The target was a carbonic anhydrase from Catellatospora.

Target sequence: MLADGQHPFVITVACADSRATPEIVFDQGLGDVFDNRVAGNIVDDVVLAGIEYALAHMAPPLLMMLGHERCGAVTAAIDAVRTAAMPAGHMVSIVARLRPVAEAALHRPGDPVANAVRANIRAQLDHVLRRSSLVAELANSGQVQLVGALYDLDTGRVTVL

Starting binder: GFTVDDEVFKRALRIARLAFYGDDDDFEEAVEMGEELSDEDDNKELERFLEKILEAIRKRKER

Structure prediction before any mutation:
């Protein structure tokens, strides 16, 4: 199978946290998942290029934005807003991208990290749709389904947003 | 949205996998399996989730 190239049925954008590995969460084999792992499941131009490459060459019917509870990157963004301080080095790139959801989450009742994790899944899917006409066209015609999912590290339960 | 146990989610994706990688008979089987899973879980949102994925697979196969 892999010797002939990839033929995935799902594109994932997931956090780099090893506890939320898409292959384990989805119980999928090698080649089934076109995986993009970035702290905070963030969609930047490189991740977006990977999504578009997979759609153009392999036409998977599913794109999944996979977040998880107690995400370290989201927590860092919440901390940066609370302390009015930015992290050192290139962590600023992660925090800056997550800042809008972190700021909004701090104005809502409940656990701000949980609120921000959920909002981020929706925000990153929105970024994909706004920045890629290819994805938007395929989604609007029903040829690819965009799914946001939240993985509970404690229970293994999955919430589909 | 809706929340399911990890086993239900994995079964849903196995159904989608069967539909995507299988032949026309496998696709028909996947449709039936999806209806059964949704009935077992008494979850209309899961039913709709699966229907949308299966429809996307059908459209992909018809191109």
């Amino acid at each position: 199978m892999l010797a002939d190239g990839q033929h995935p049925f799902v594109i994932t954008v997931a956090c780099a946290d090893s506890r939320a590995t898409p292959e384990i969460v989805f119980d999928q084999g090698l080649g089934d998942v076109f995986d993009n792992r970035v702290a905070g499941n963030i969609v930047d131009d490189v991740v977006l290029a990977g999504i578009e490459y997979a759609l153009a060459h392999m036409a998977p019917p599913l794109l999944m934005m996979l977040g998880h509870e107690r995400c370290g990157a989201v927590t860092a963004a919440i901390d940066a807003v609370r302390t009015a301080a930015m992290p050192a080095g290139h962590m600023v790139s992660i925090v800056a991208r997550l800042r809008p959801v972190a700021e909004a989450a701090l104005h809502r009742p409940g656990d701000p990290v949980a609120n921000a994790v959920r909002a981020n899944i929706r925000a990153q899917l929105d970024h994909v749709l706004r920045r890629s006409s290819l994805v938007a066209e395929l989604a609007n015609s029903g040829q690819v389904q965009l799914v946001g999912a939240l993985y509970d590290l404690d229970t293994g339960r999955v919430t589909v947003l | 949205g809706f929340t399911v146990d990890d086993e239900v989610f994995k079964r849903a994706l196995r159904i989608a996998r069967l539909a995507f990688y299988g032949d026309d008979d496998d696709f028909e089987e996947a449709v039936e399996m999806g209806e059964e899973l949704s009935d077992e879980d008494d979850n209309k949102e899961l039913e709709r989730f699966l229907e949308k994925i299966l429809e996307a697979i059908r459209k992909r196969k018809e191109r």

All structures and binding effects described here were computed, not measured.

## Variant 1

The starting binder served as the baseline for F2V+V4F+D6A+F9L. Binder F2 and V4 made backbone hydrogen bonds with target V160 and V158, D6 touched G156, and the binder's F9 lay against F26, M64 and V158. Predicted affinity fell sharply. The backbone bonds survived and F4 reached V160, but V2 stopped packing there and L9 lost M64. The smaller side chains probably underfilled this hydrophobic surface.

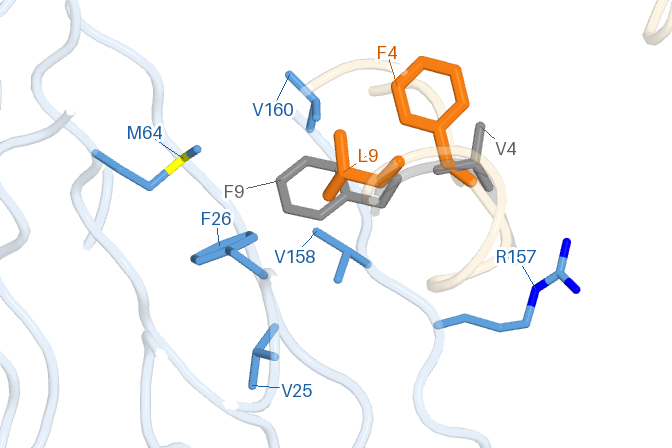
F9L and V4F near target F26, M64, V158 and V160, with old side chains gray, new ones orange and target residues blue. In every panel, a dashed line is a polar contact in that particular model; the discussion ignores those that don't recur across predictions.

## Variant 2

In K10R+L13I+Y21F+I57G, the original residues touched target D27 (K10), F26 (L13) and P61 (I57), while Y21 hydrogen-bonded to target D32 and the backbone of H7 and F9. The modelled interaction became much weaker. R10 and I13 each gained a neighbor, but F21 lacked the hydroxyl for those bonds and G57 left P61. Either loss could have contributed.

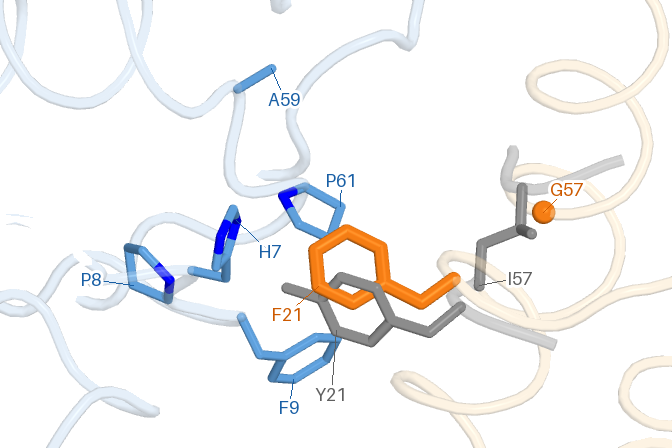
Y21F and I57G near target H7, P8, F9 and P61, with the old binder laid onto the new pose.

## Variant 3

K52R+R63K exchanged basic residues: binder K52 rested on target Q145, and R63 hydrogen-bonded to Q143. Predicted affinity was essentially unchanged, and the baseline stayed. R52 kept Q145 while K63 made no steady contact, suggesting that the terminal hydrogen bond mattered little.

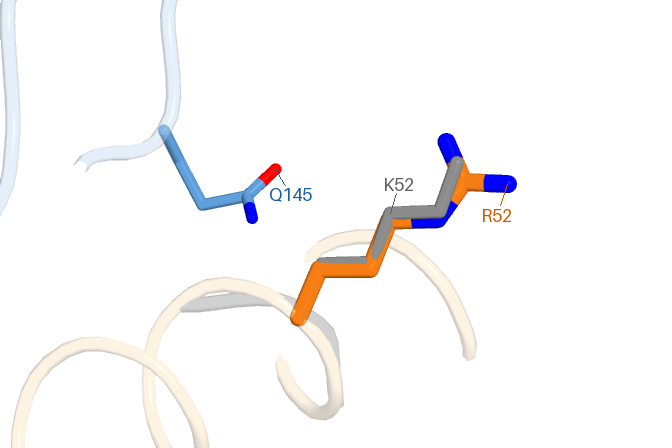
K52R beside target Q145.

## Variant 4

Y21F+I57L changed the binder tyrosine bonded to target H7, F9 and D32, and the isoleucine on P61. It underperformed badly in silico. L57 still touched P61, whereas F21 retained only packing against H7. The missing hydroxyl was the likelier cause, although leucine's different shape could not be excluded.

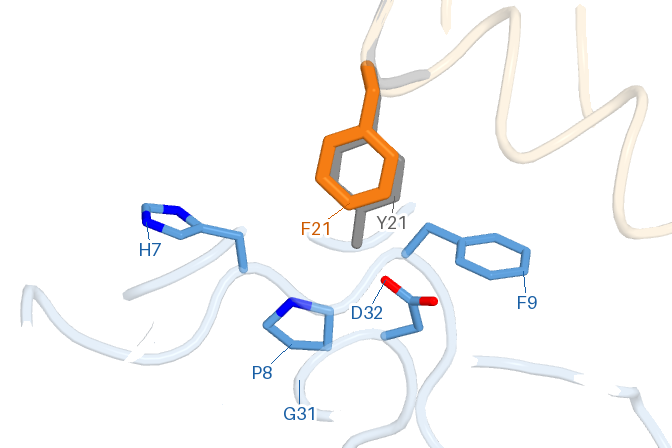
Y21F among target H7, F9 and D32.

## Variant 5

D6Y+R60K replaced binder D6, which touched target G156, and R60, which packed against A59 and bonded to its backbone. The modelled interaction held about level, so neither mutation was kept. Y6 reached target I24 and Y151 and made a backbone bond with G156, but K60 lost its hydrogen bond and binder F9 and L13 left F26. Gains and losses may have cancelled.

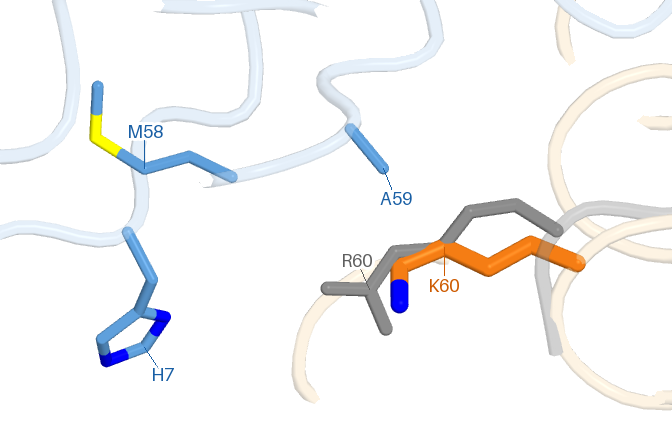
R60K near target M58 and A59.

## Variant 6

L13F+Y21K+A56Y+R60P altered binder contacts with target F26 (L13), H7, F9 and D32 (Y21), Q143 (A56) and A59 (R60). Predicted affinity decreased. F13 and Y56 spread over more of the target, and K21 formed a salt bridge with D32. However, P60 had no steady contact and binder I53 lost L62 and Q145. Proline may have disturbed the third helix, or the new rings may have crowded it.

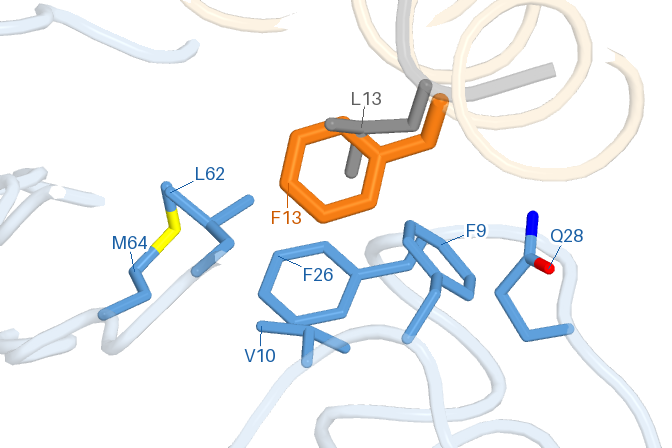
L13F among target F9, F26, L62 and M64.

## Variant 7

Before L13Y+K52H+I53Y+R60K, binder L13 touched target F26, K52 touched Q145, I53 lay on L62 and Q145, and R60 bonded to A59. The combination was expected to reduce affinity greatly. Both tyrosines reached target F9, while H52 only grazed Q145 and binder Y21 lost its bond to target F9. Two large rings may have been too much for this patch.

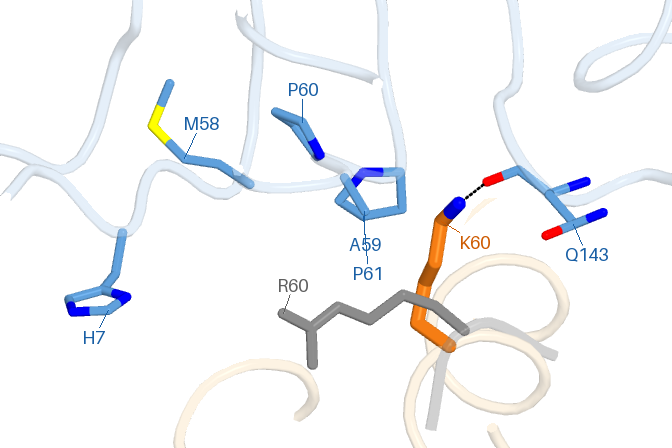
R60K near target A59, P60 and P61.

## Variant 8

F2L+R17N+Y21W+F49V changed binder F2 and F49, which both lay on target V160, and R17 and Y21, which both engaged D32. Predicted affinity dropped steeply. N17 reduced a salt bridge to a hydrogen bond, W21 lost D32, L2 kept only its backbone bond, and V49 lost steady contact. Polar anchoring and hydrophobic cover apparently suffered together.

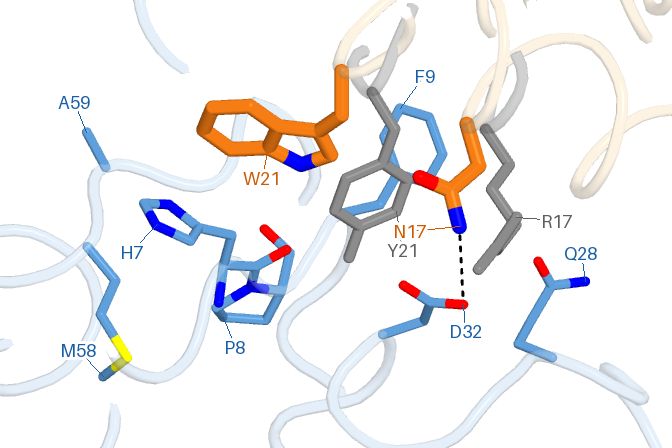
Y21W and R17N near target H7, F9 and D32.

## Variant 9

In V4K+A16L+F20D+I53K, binder V4 had paired with target V158, A16 had grazed target F9, F20 had covered H7, P8, F9 and P61, and I53 had touched L62 and Q145. The variant fared far worse in silico. It could not be placed reliably on the target, so its contacts were unknown. Putting three charges at largely nonpolar sites was a plausible cause.

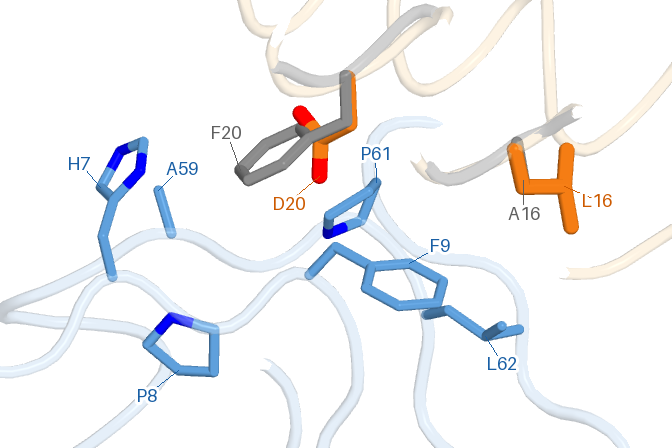
F20D and A16L near target P8, F9 and P61, with the variant laid onto the earlier design's pose.

## Variant 10

F2A+D5Q+F49M+K52R involved the two binder rings on target V160, the D5 salt bridge with R157, and K52 on Q145. The modelled interaction weakened greatly. A2 lost steady contact, Q5 merely touched R157, and M49 kept only V147. Binder T3 and V4 also lost their hydrogen bonds, suggesting that the short strand had peeled away.

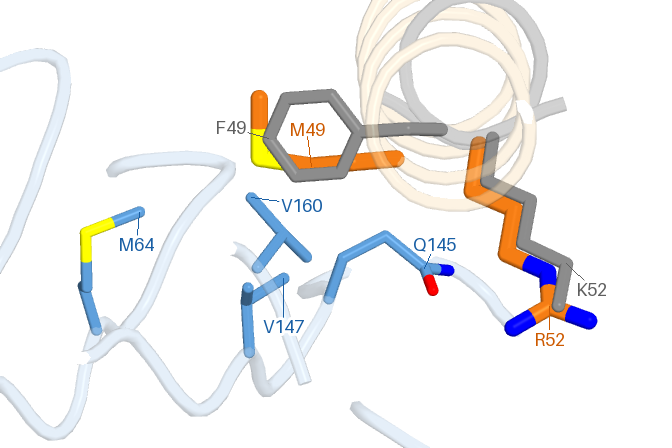
F49M and K52R near target Q145, V147 and V160.

## Variant 11

F9T+A16V+F20M+K59Y replaced the binder rings over target M64 (F9) and P8 (F20), A16 at the fringe of target F9, and K59, bonded to the S141 backbone. Predicted affinity fell. V16 now packed against target F9, but T9 lost M64, M20 lost H7 and P8, and Y59 lost the hydrogen bond. Reduced aromatic coverage may have outweighed the gain.

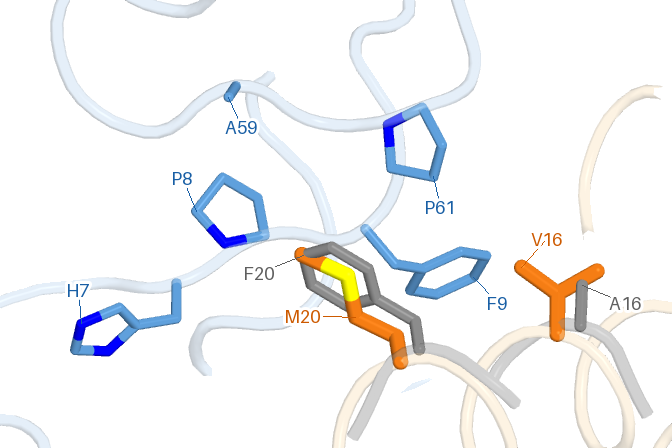
F20M and A16V near target H7, P8, F9 and P61.

## Variant 12

For L13I+R14F+A16L+R63Y, binder L13 started on target F26, R14 in a salt bridge with D27, A16 near target F9, and R63 bonded to Q143. The variant performed like the baseline in silico and was set aside. I13 added target F9, while F14 and Y63 made no steady contact. Both arginines therefore seemed dispensable, unless the extra packing masked their loss.

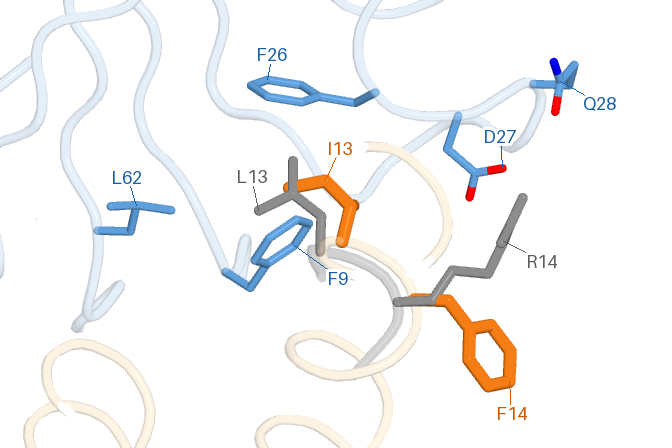
L13I and R14F near target F9, F26 and D27.

## Variant 13

Y21R+R63Q replaced the binder tyrosine bonded to target H7, F9 and D32, and the arginine bonded to Q143. Predicted affinity rose, and this became the baseline. R21 formed a salt bridge with D32 and bonded to the H7 and G31 backbone, while Q63 bonded to Q143.

Arginine can donate several hydrogen bonds while complementing an acid, which suits this site. Earlier changes at position 63 had come with little effect, so Y21R was the likelier contributor, though it was not tested alone. K21 had also bridged to D32, but without reaching G31 and alongside three other mutations.

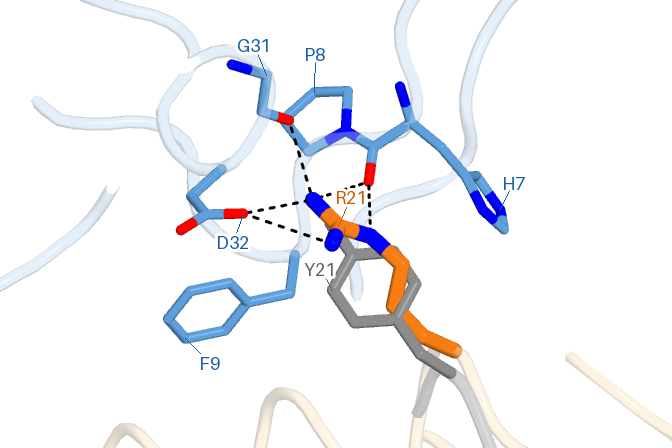
Y21R among target H7, G31 and D32.

## Variant 14

A16I+R17K+K52R+I53V was built on that baseline, where binder A16 touched target F9, R17 bonded to Q28 and D32, K52 touched Q145, and I53 lay on L62 and Q145. The modelled interaction grew stronger, and all four mutations were carried forward.

K17 and R52 preserved their predecessors' contacts, I16 offered target F9 more nonpolar surface, and V53 added P61. Binder F49 shifted from V160 to L62. A snugger hydrophobic fit was plausible, but no single mutation could be credited.

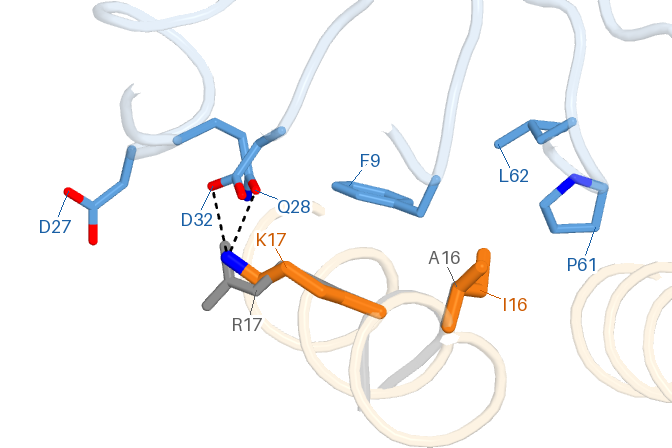
R17K and A16I near target F9, Q28 and D32.

## Variant 15

F2V+K10Q+L13G+I57F changed binder residues lying on target V160 (F2), F26 and D27 (K10), F9 and F26 (L13), and P61 (I57). Predicted affinity decreased markedly. V2, Q10 and F57 kept their partners, but G13 hardly reached the target. Glycine probably left a gap between the two target rings and may have destabilized the helix.

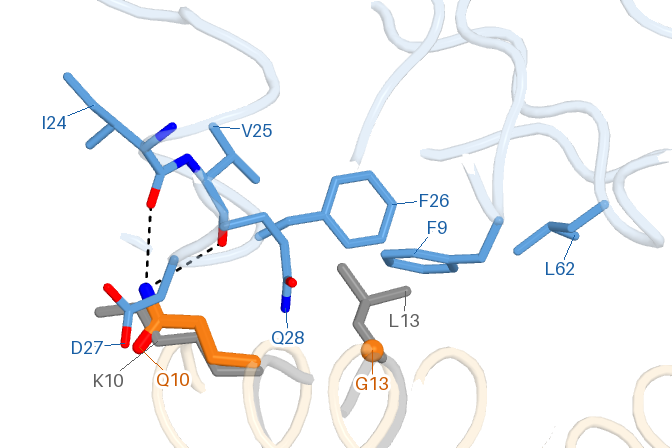
K10Q and L13G near target F9, F26 and D27.

## Variant 16

Ahead of F2I+K17V+A56Y+R60W, binder F2 lay on target V160, K17 bridged to D32, A56 touched Q143 and V144, and R60 bonded to the L55 backbone. This set was expected to reduce affinity severely. No dependable pose emerged, leaving the cause uncertain. Valine could not have kept the salt bridge, and the two large rings may have fitted poorly.

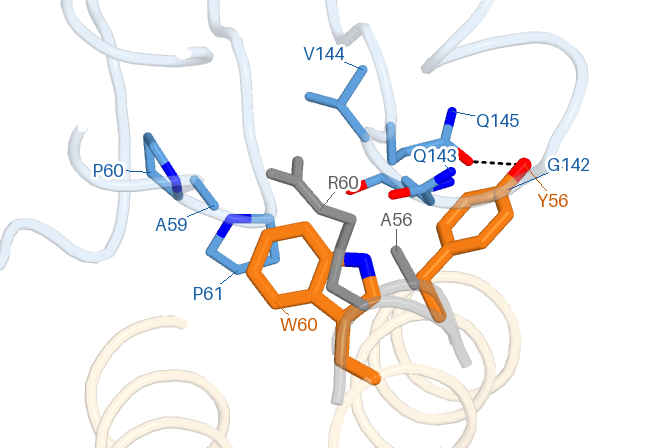
A56Y and R60W near target A59, Q143 and V144.

## Variant 17

F2Y+V4M+K10L+F49V altered binder F2 and V4, paired with target V160 and V158, K10 on F26 and D27, and F49 on L62 and V147. It underperformed the baseline in silico. L10 kept its neighbors, but V49 lost L62, and positions 2 through 4 lost their contacts. Loss of strand pairing was the likely explanation.

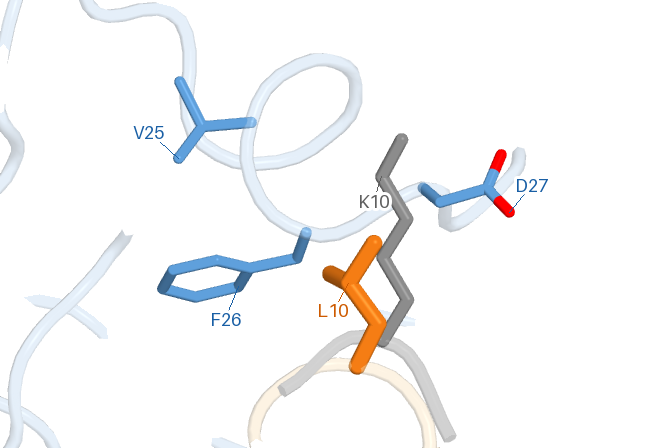
K10L near target V25, F26 and D27.

## What the predictions favor

The best design was variant 14, which carried A16I+R17K+Y21R+K52R+I53V+R63Q relative to the start.

Final binder: GFTVDDEVFKRALRIIKLAFRGDDDDFEEAVEMGEELSDEDDNKELERFLERVLEAIRKRKEQ

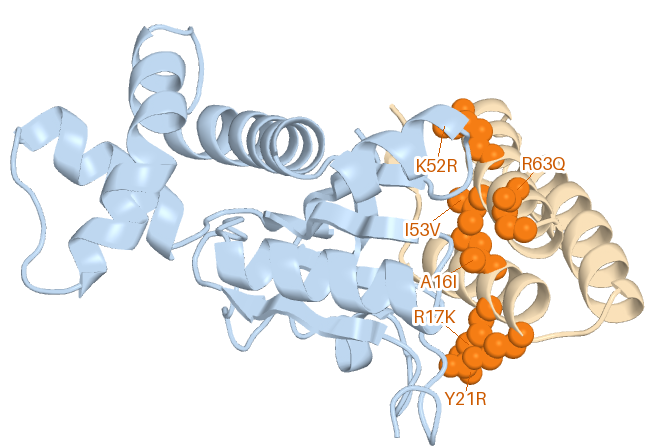
The final complex, with the target pale blue, the binder pale orange and side chains that differ from the start as orange spheres.

Because mutations came in groups, preferences at individual positions remained inferences. The predictions favored a short binder strand, F2 through V4, paired with target V158 through V160. They also favored phenylalanines at binder positions 2, 9, 20 and 49, covering target V160, F26/M64, P8/F9/P61 and L62/V147 respectively. Between these, aliphatic side chains at 13, 16, 53 and 57 suited the surface formed by target F9, F26, P61 and L62.

At the polar edge, the models preferred basic residues at binder 17 and 21 facing target D32, with arginine at 21 also bonding to nearby backbone. Binder positions 6, 14 and 63 appeared more tolerant. The predictions argued against loosening the strand, stripping hydrogen-bond donors from position 21, putting charges or glycine into the hydrophobic patch, and crowding it with several new rings at once.